Side-chain requirements for a minibinder against ribosomal protein bL12

A surface that mixes hydrocarbon with charge poses a double problem: a binder must shield the nonpolar groups from water without stranding the charged ones beside them. The helical site considered here is such a surface. It belongs to a bacterial protein containing the C-terminal domain of large ribosomal subunit protein bL12.

Target sequence: MFGSSKQLQAQQAHIARLEEEVRGLRGLVKRLADRADVGPEELEELRAQLRPAFPPRVDELIAQDQLIAAIKEYRTATGAGLKEAKDVVEARRDGLR

Starting sequence of the 91-residue minibinder: SKELEAKLDALSEDAIAKVRKVLAEGGPDAEAKITKVANEFIYQASKVLSKFGVLTDESLEKAGIKLIKRIKPVSDKAAAIAEKAFDDFFN

Here is the predicted structure of the unmutated complex.
Amino acid sequence: MFGSSKQLQAQQAHIARLEEEVRGLRGLVKRLADRADVGPEELEELRAQLRPAFPPRVDELIAQDQLIAAIKEYRTATGAGLKEAKDVVEARRDGLR
Amino acid sequence: SKELEAKLDALSEDAIAKVRKVLAEGGPDAEAKITKVANEFIYQASKVLSKFGVLTDESLEKAGIKLIKRIKPVSDKAAAIAEKAFDDFFN
Repeated sequence: MFGSSKQLQAQQAHIARLEEEVRGLRGLVKRLADRADVGPEELEELRAQLRPAFPPRVDELIAQDQLIAAIKEYRTATGAGLKEAKDVVEARRDGLR
Repeated sequence: SKELEAKLDALSEDAIAKVRKVLAEGGPDAEAKITKVANEFIYQASKVLSKFGVLTDESLEKAGIKLIKRIKPVSDKAAAIAEKAFDDFFN
């Protein structure tokens, strides 16, 4: 764990810079939308296109009733912890039924 | 807790019984059937651990190690197959 504290501090600083950049970009997007007369409903439709789709491989595994493999795949694709991955995969399975 | 361990032990006994049945039947699909038994155990143990609020990589891995150790006296090959299923899940 030596050295990880400096790496953690560097990562936290990098995250903070990214969060500031995202906040700035969101403000710019709002100003551009206003100037282009893009209403909040249309803007949300455009923003939804940026959301990543549910991992298609996970859906394939759920359809094959391979829930353990689906949970692993979700963790690999998203970095989620085991409990979150299990909860998400189970909810997805139940929604597809 | 004492209830948690009883539930995990029950799952292990069920898995061992299924492994014994697969080995007794034999056939070309025995390895796939043992893999399926191991995967079912992983899932069911995760449900029990989640219900008791203690589901982690470590707690699930521990439950799997206990099962593998109990399969080994029955069959080294079946234990190796089950171990591979766990390795595939965690790696």

All structures are computed, and the effect of each mutation is inferred from how a model rates the predicted interface, with nothing measured. Mutations always refer to the binder. The starting design, which has no reliable pose on the target, serves as the current lead until a variant surpasses it.

The first variant combines I42V in helix 2 with L55I in the following loop, neither original residue having defined contacts. It scores below the start. The binder still finds no dependable placement, so there is no structural explanation to offer.

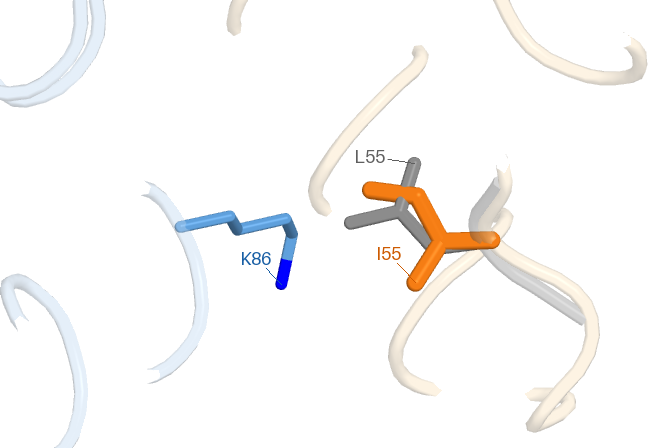
L55I near target K86, with the old binder laid onto the new pose, the old side chain in gray, the new in orange and target residues in blue. Each close-up shows one of several predicted models, with close polar atoms joined by dashes; the text follows the consensus of the predictions, so the two can differ.

S46F replaces a small polar residue of helix 2, also without an assigned partner, with an aromatic ring. This too scores below the start, and the pose remains uncertain.

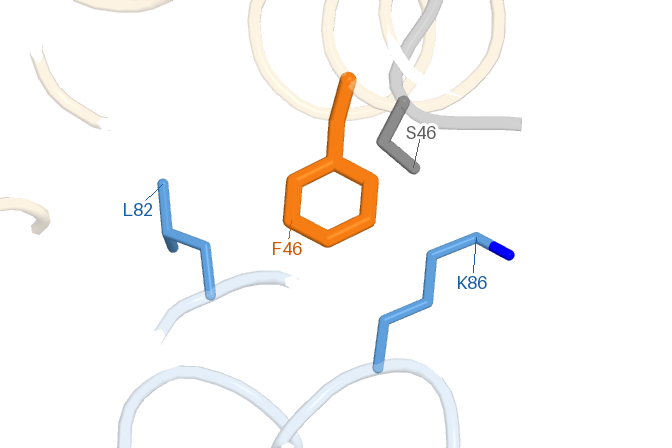
S46F with target L82 and K86.

S46I puts a branched aliphatic side chain in place of the same serine. The mutation is predicted to stabilize the complex greatly, and the variant becomes the current lead. A confident pose emerges, with I46 against target K86. The hydrocarbon stem of a lysine is a useful packing surface, and isoleucine plausibly fits it where serine is too small and phenylalanine too bulky.

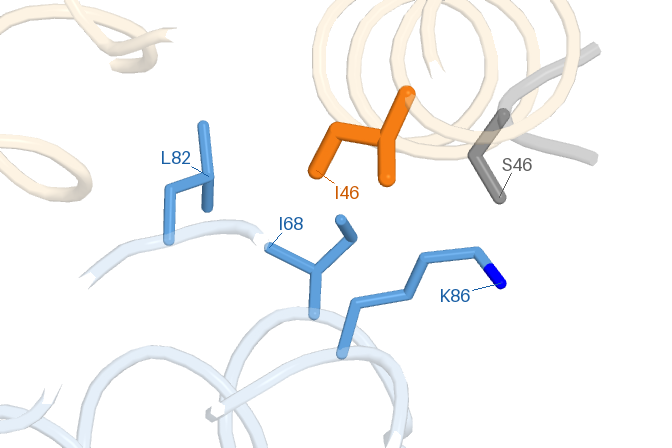
S46I with target I68, L82 and K86.

E83Q and F89M both alter helix 4. Binder E83 has no persistent target contact, whereas F89 nestles among target I68, I71, K72 and L82. The pair scores far below the current lead, and the pose is no longer credible. Loss of the ring is the likelier cause, although the two mutations cannot be separated here.

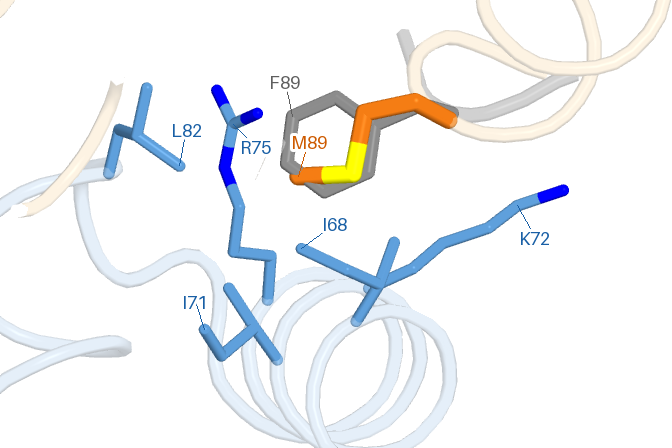
F89M with target I68, I71, K72, R75 and L82.

I42A shortens a side chain that rests on target I68. The change is predicted to destabilize the complex. Alanine still reaches I68, but a lone methyl group presumably covers less of it.

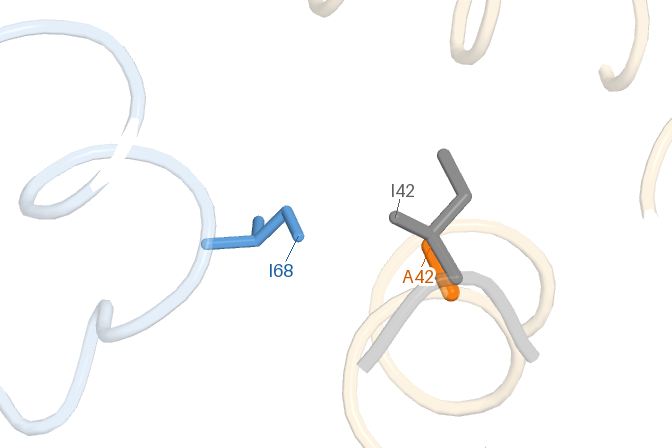
I42A with target I68.

D57N neutralizes a helix 3 aspartate that forms a salt bridge with target R75, and E83S accompanies it at a position with no steady partner. A large destabilization is predicted, and the binder loses its defined placement. Asparagine cannot offset the arginine's charge, which may account for this. However, both variants that alter binder E83 fare badly, so a role for that residue, perhaps within the binder's own fold, remains possible.

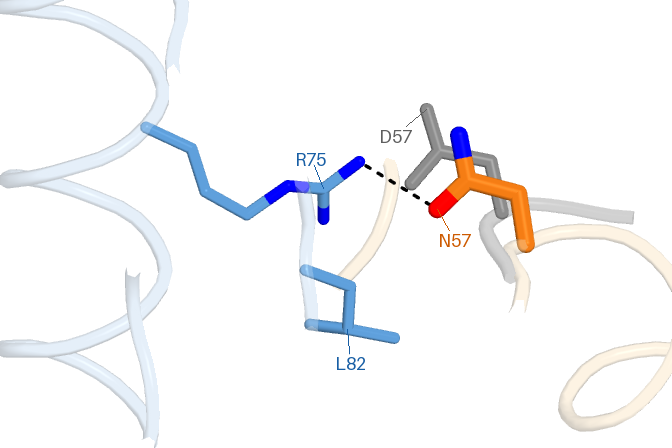
D57N with target R75 and L82.

I42L exchanges the residue on target I68 for its isomer, while K72R alters a helix 3 lysine of the binder that makes no lasting target contact. This variant scores above the current lead and replaces it, carrying both mutations forward. L42 still lies on I68, binder R72 gains no steady partner, and binder N91 acquires a backbone hydrogen bond to target K72. Leucine may seat better or favor the helix more, but neither mutation can be credited individually.

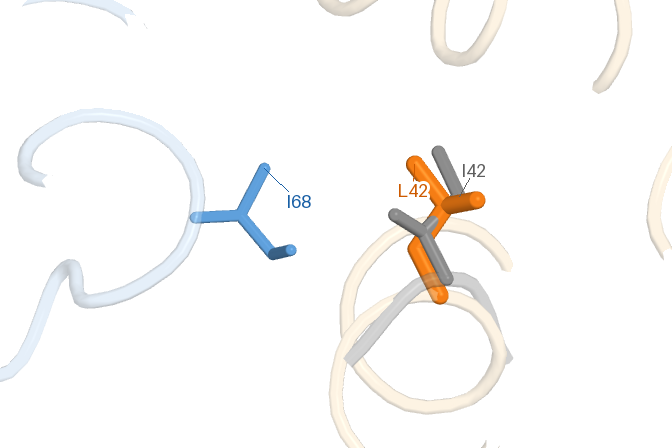
I42L with target I68.

F89Q substitutes a polar amide for the ring lying among target I68, I71, K72 and L82. It is predicted to destabilize the complex severely, leaving no trustworthy pose. This single mutation shows the position's importance in the model, probably because glutamine covers nonpolar surface poorly.

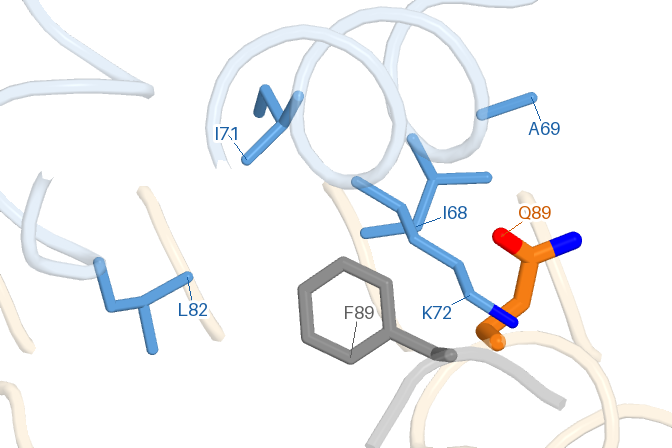
F89Q with target I68, A69, I71, K72 and L82.

L42V and Y43R change neighbors in helix 2. L42 touches target I68, and Y43 lies across L67, I68 and I71 while hydrogen bonding to E90. The variant falls far below the current lead, and its placement becomes uncertain. Arginine could in principle pair with E90, but it would bring charge onto a hydrophobic patch, and the smaller valine may add to the loss.

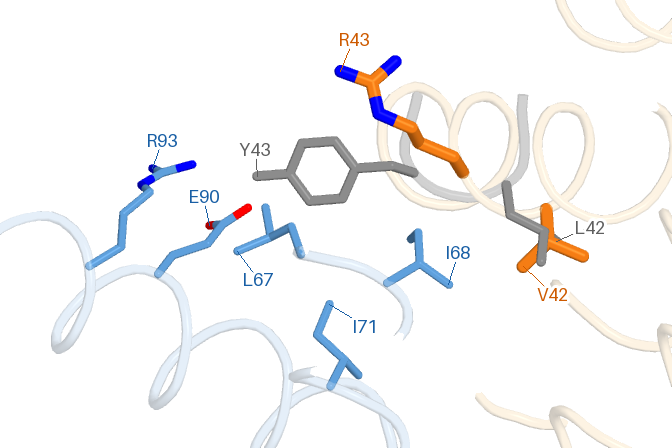
Y43R and L42V with target L67, I68, I71, E90 and R93.

L55I changes the loop residue that contacts target L82 and K83, and L60W enlarges a helix 3 residue that also meets L82. Together they are predicted to destabilize the complex markedly. I55 keeps the same partners and W60 reaches I68 as well as L82, but F89 loses target I71 and L82, and the N91 hydrogen bond disappears. The indole seems to crowd F89 out of place, although L55I may contribute. A new contact can cost more than it brings.

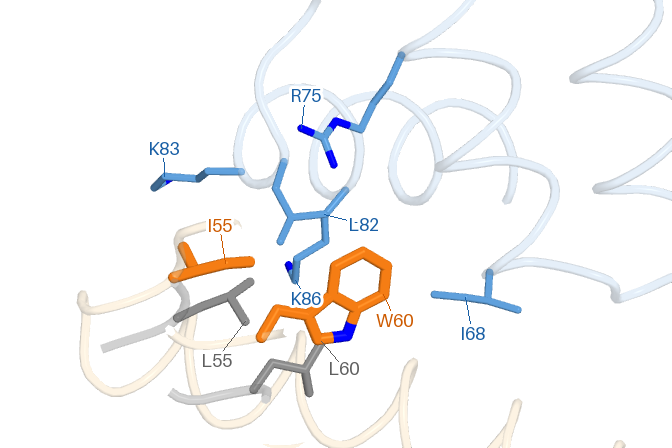
L55I and L60W with target I68, R75, L82, K83 and K86.

Y43L removes the phenol that spans target L67, I68 and I71 and bonds to E90, while I46F enlarges the residue on K86. The result scores far below the current lead, with no reliable pose. Either mutation could be responsible: leucine cannot make the tyrosine's hydrogen bond, and phenylalanine has already fared poorly at position 46.

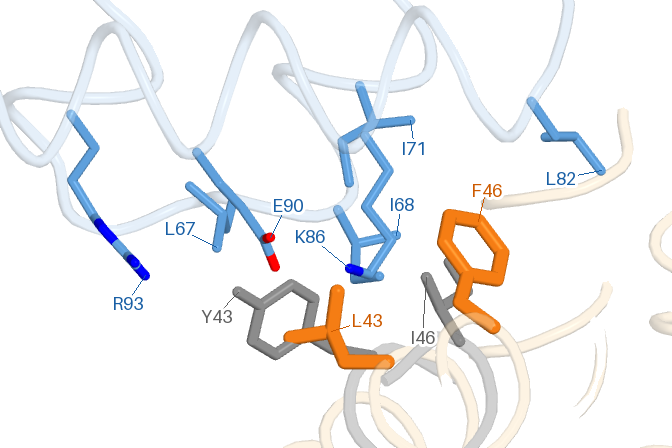
Y43L and I46F with target L67, I68, I71, L82, K86, E90 and R93.

L42I restores isoleucine against target I68, and F89V shrinks the side chain among I68, I71, K72 and L82. The predicted destabilization is large, and the binder no longer settles convincingly. Since an earlier lead holds its pose with I42, suspicion falls mainly on the valine, which is nonpolar but short.

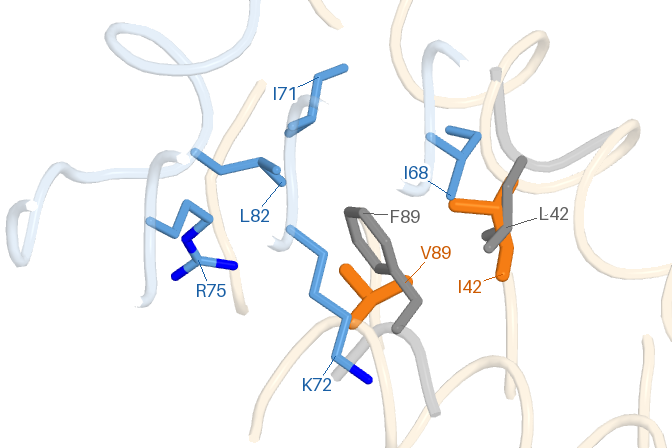
F89V and L42I with target I68, I71, K72, R75 and L82.

S50D introduces a carboxylate at a helix 2 serine that touches target K86. It is predicted to stabilize the complex, and this variant becomes the current lead. D50 keeps that contact and forms salt bridges with target K83 and K86. Attraction to the lysines apparently outweighs repulsion from nearby target D87.

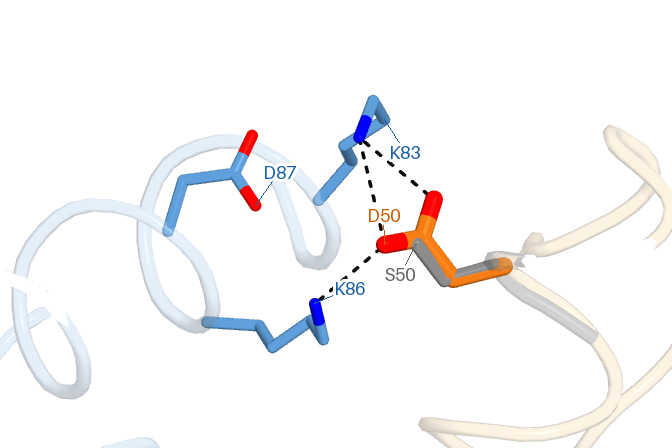
S50D with target K83, K86 and D87.

N91D places a carboxylate side chain on the binder's C-terminal residue, which in the current lead only grazes target K72. The variant scores about level with the lead and is not retained. D91 likewise just brushes the lysine, suggesting that an opposite charge adds little at a loosely held chain end.

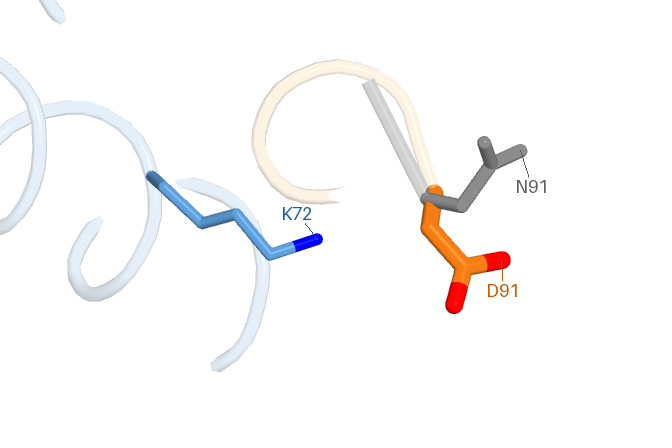
N91D with target K72.

F89I puts isoleucine in place of the ring that engages target I68, I71, K72 and L82. It scores far below the current lead. The binder keeps a pose, but I89 reaches only I68. Together with the methionine, glutamine and valine variants, this suggests that the position needs the breadth of a ring as well as hydrophobicity.

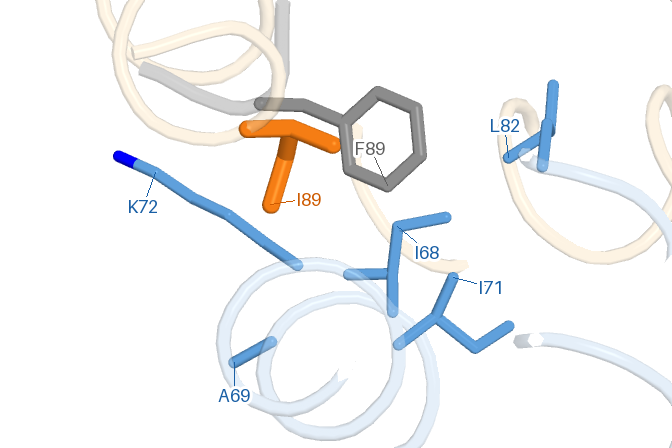
F89I with target I68, A69, I71, K72 and L82.

N39R and L42F enlarge two helix 2 residues that both sit against target I68. The combination is predicted to destabilize the complex. F42 stays on I68, while R39 scarcely touches it. The weakened contact or the added bulk could be to blame.

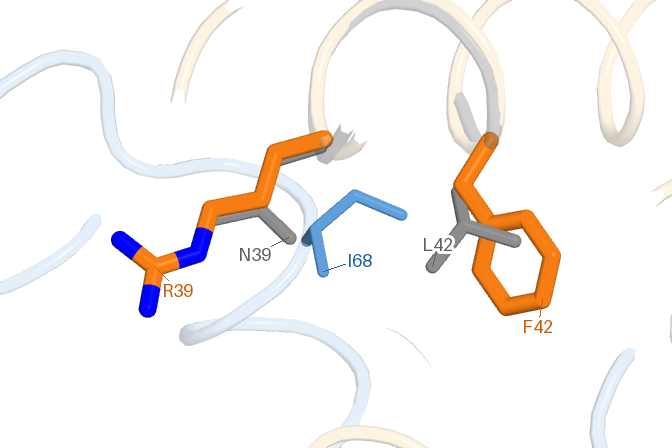
L42F and N39R with target I68.

L60F replaces the leucine on target L82 with an aromatic residue. This variant scores below the current lead. F60 still meets L82, but binder Y43 loses its contact with target I68. As with tryptophan, a larger residue here appears to disturb the packing of another aromatic side chain.

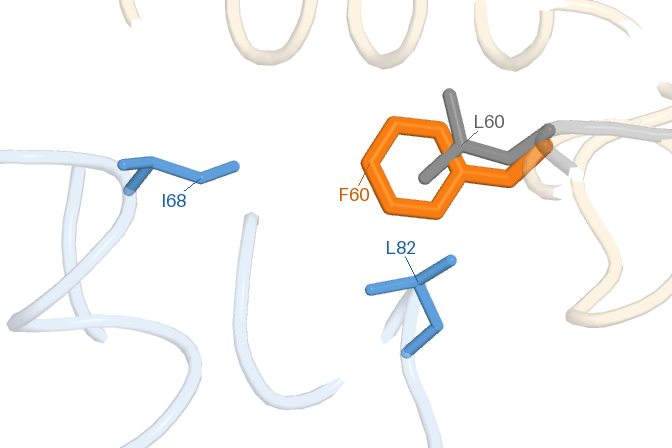
L60F with target I68 and L82.

The best design overall carries I42L, S46I, S50D and K72R. It scores far above the start and has a confidently predicted interface.

Its sequence is: SKELEAKLDALSEDAIAKVRKVLAEGGPDAEAKITKVANEFLYQAIKVLDKFGVLTDESLEKAGIKLIKRIRPVSDKAAAIAEKAFDDFFN

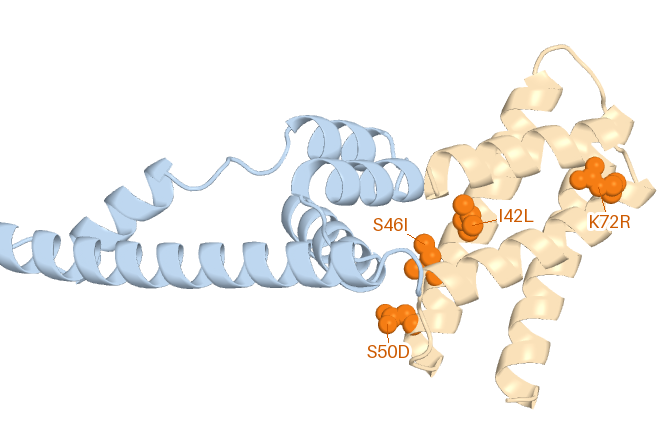
The whole final complex, with the target in pale blue, the binder in pale orange and side chains that differ from the start as orange spheres.

The predictions favor a binder that covers the target's nonpolar patch with closely fitted side chains. Binder F89 supplies a ring against target I68, I71, K72 and L82, and no substitute tried matches it. Y43 covers L67, I68 and I71 and, in this design, hydrogen bonds to both E90 and R93, though it is never mutated alone. Medium-sized aliphatic residues suit the surrounding positions: L42 on target I68, I46 on K86, L55 on L82 and K83, and L60 on L82. Binder N39 also rests on I68.

Around this core, the predictions favor carboxylates that directly meet the target's basic residues, with D50 at K83 and K86 and, on less isolated evidence, D57 at R75. A backbone hydrogen bond links binder D88 to target K72. They disfavor removing the ring at position 89, trimming position 42 to alanine and placing aromatic bulk at 46 or 60, and they show no gain from extra negative charge at the binder's C-terminus.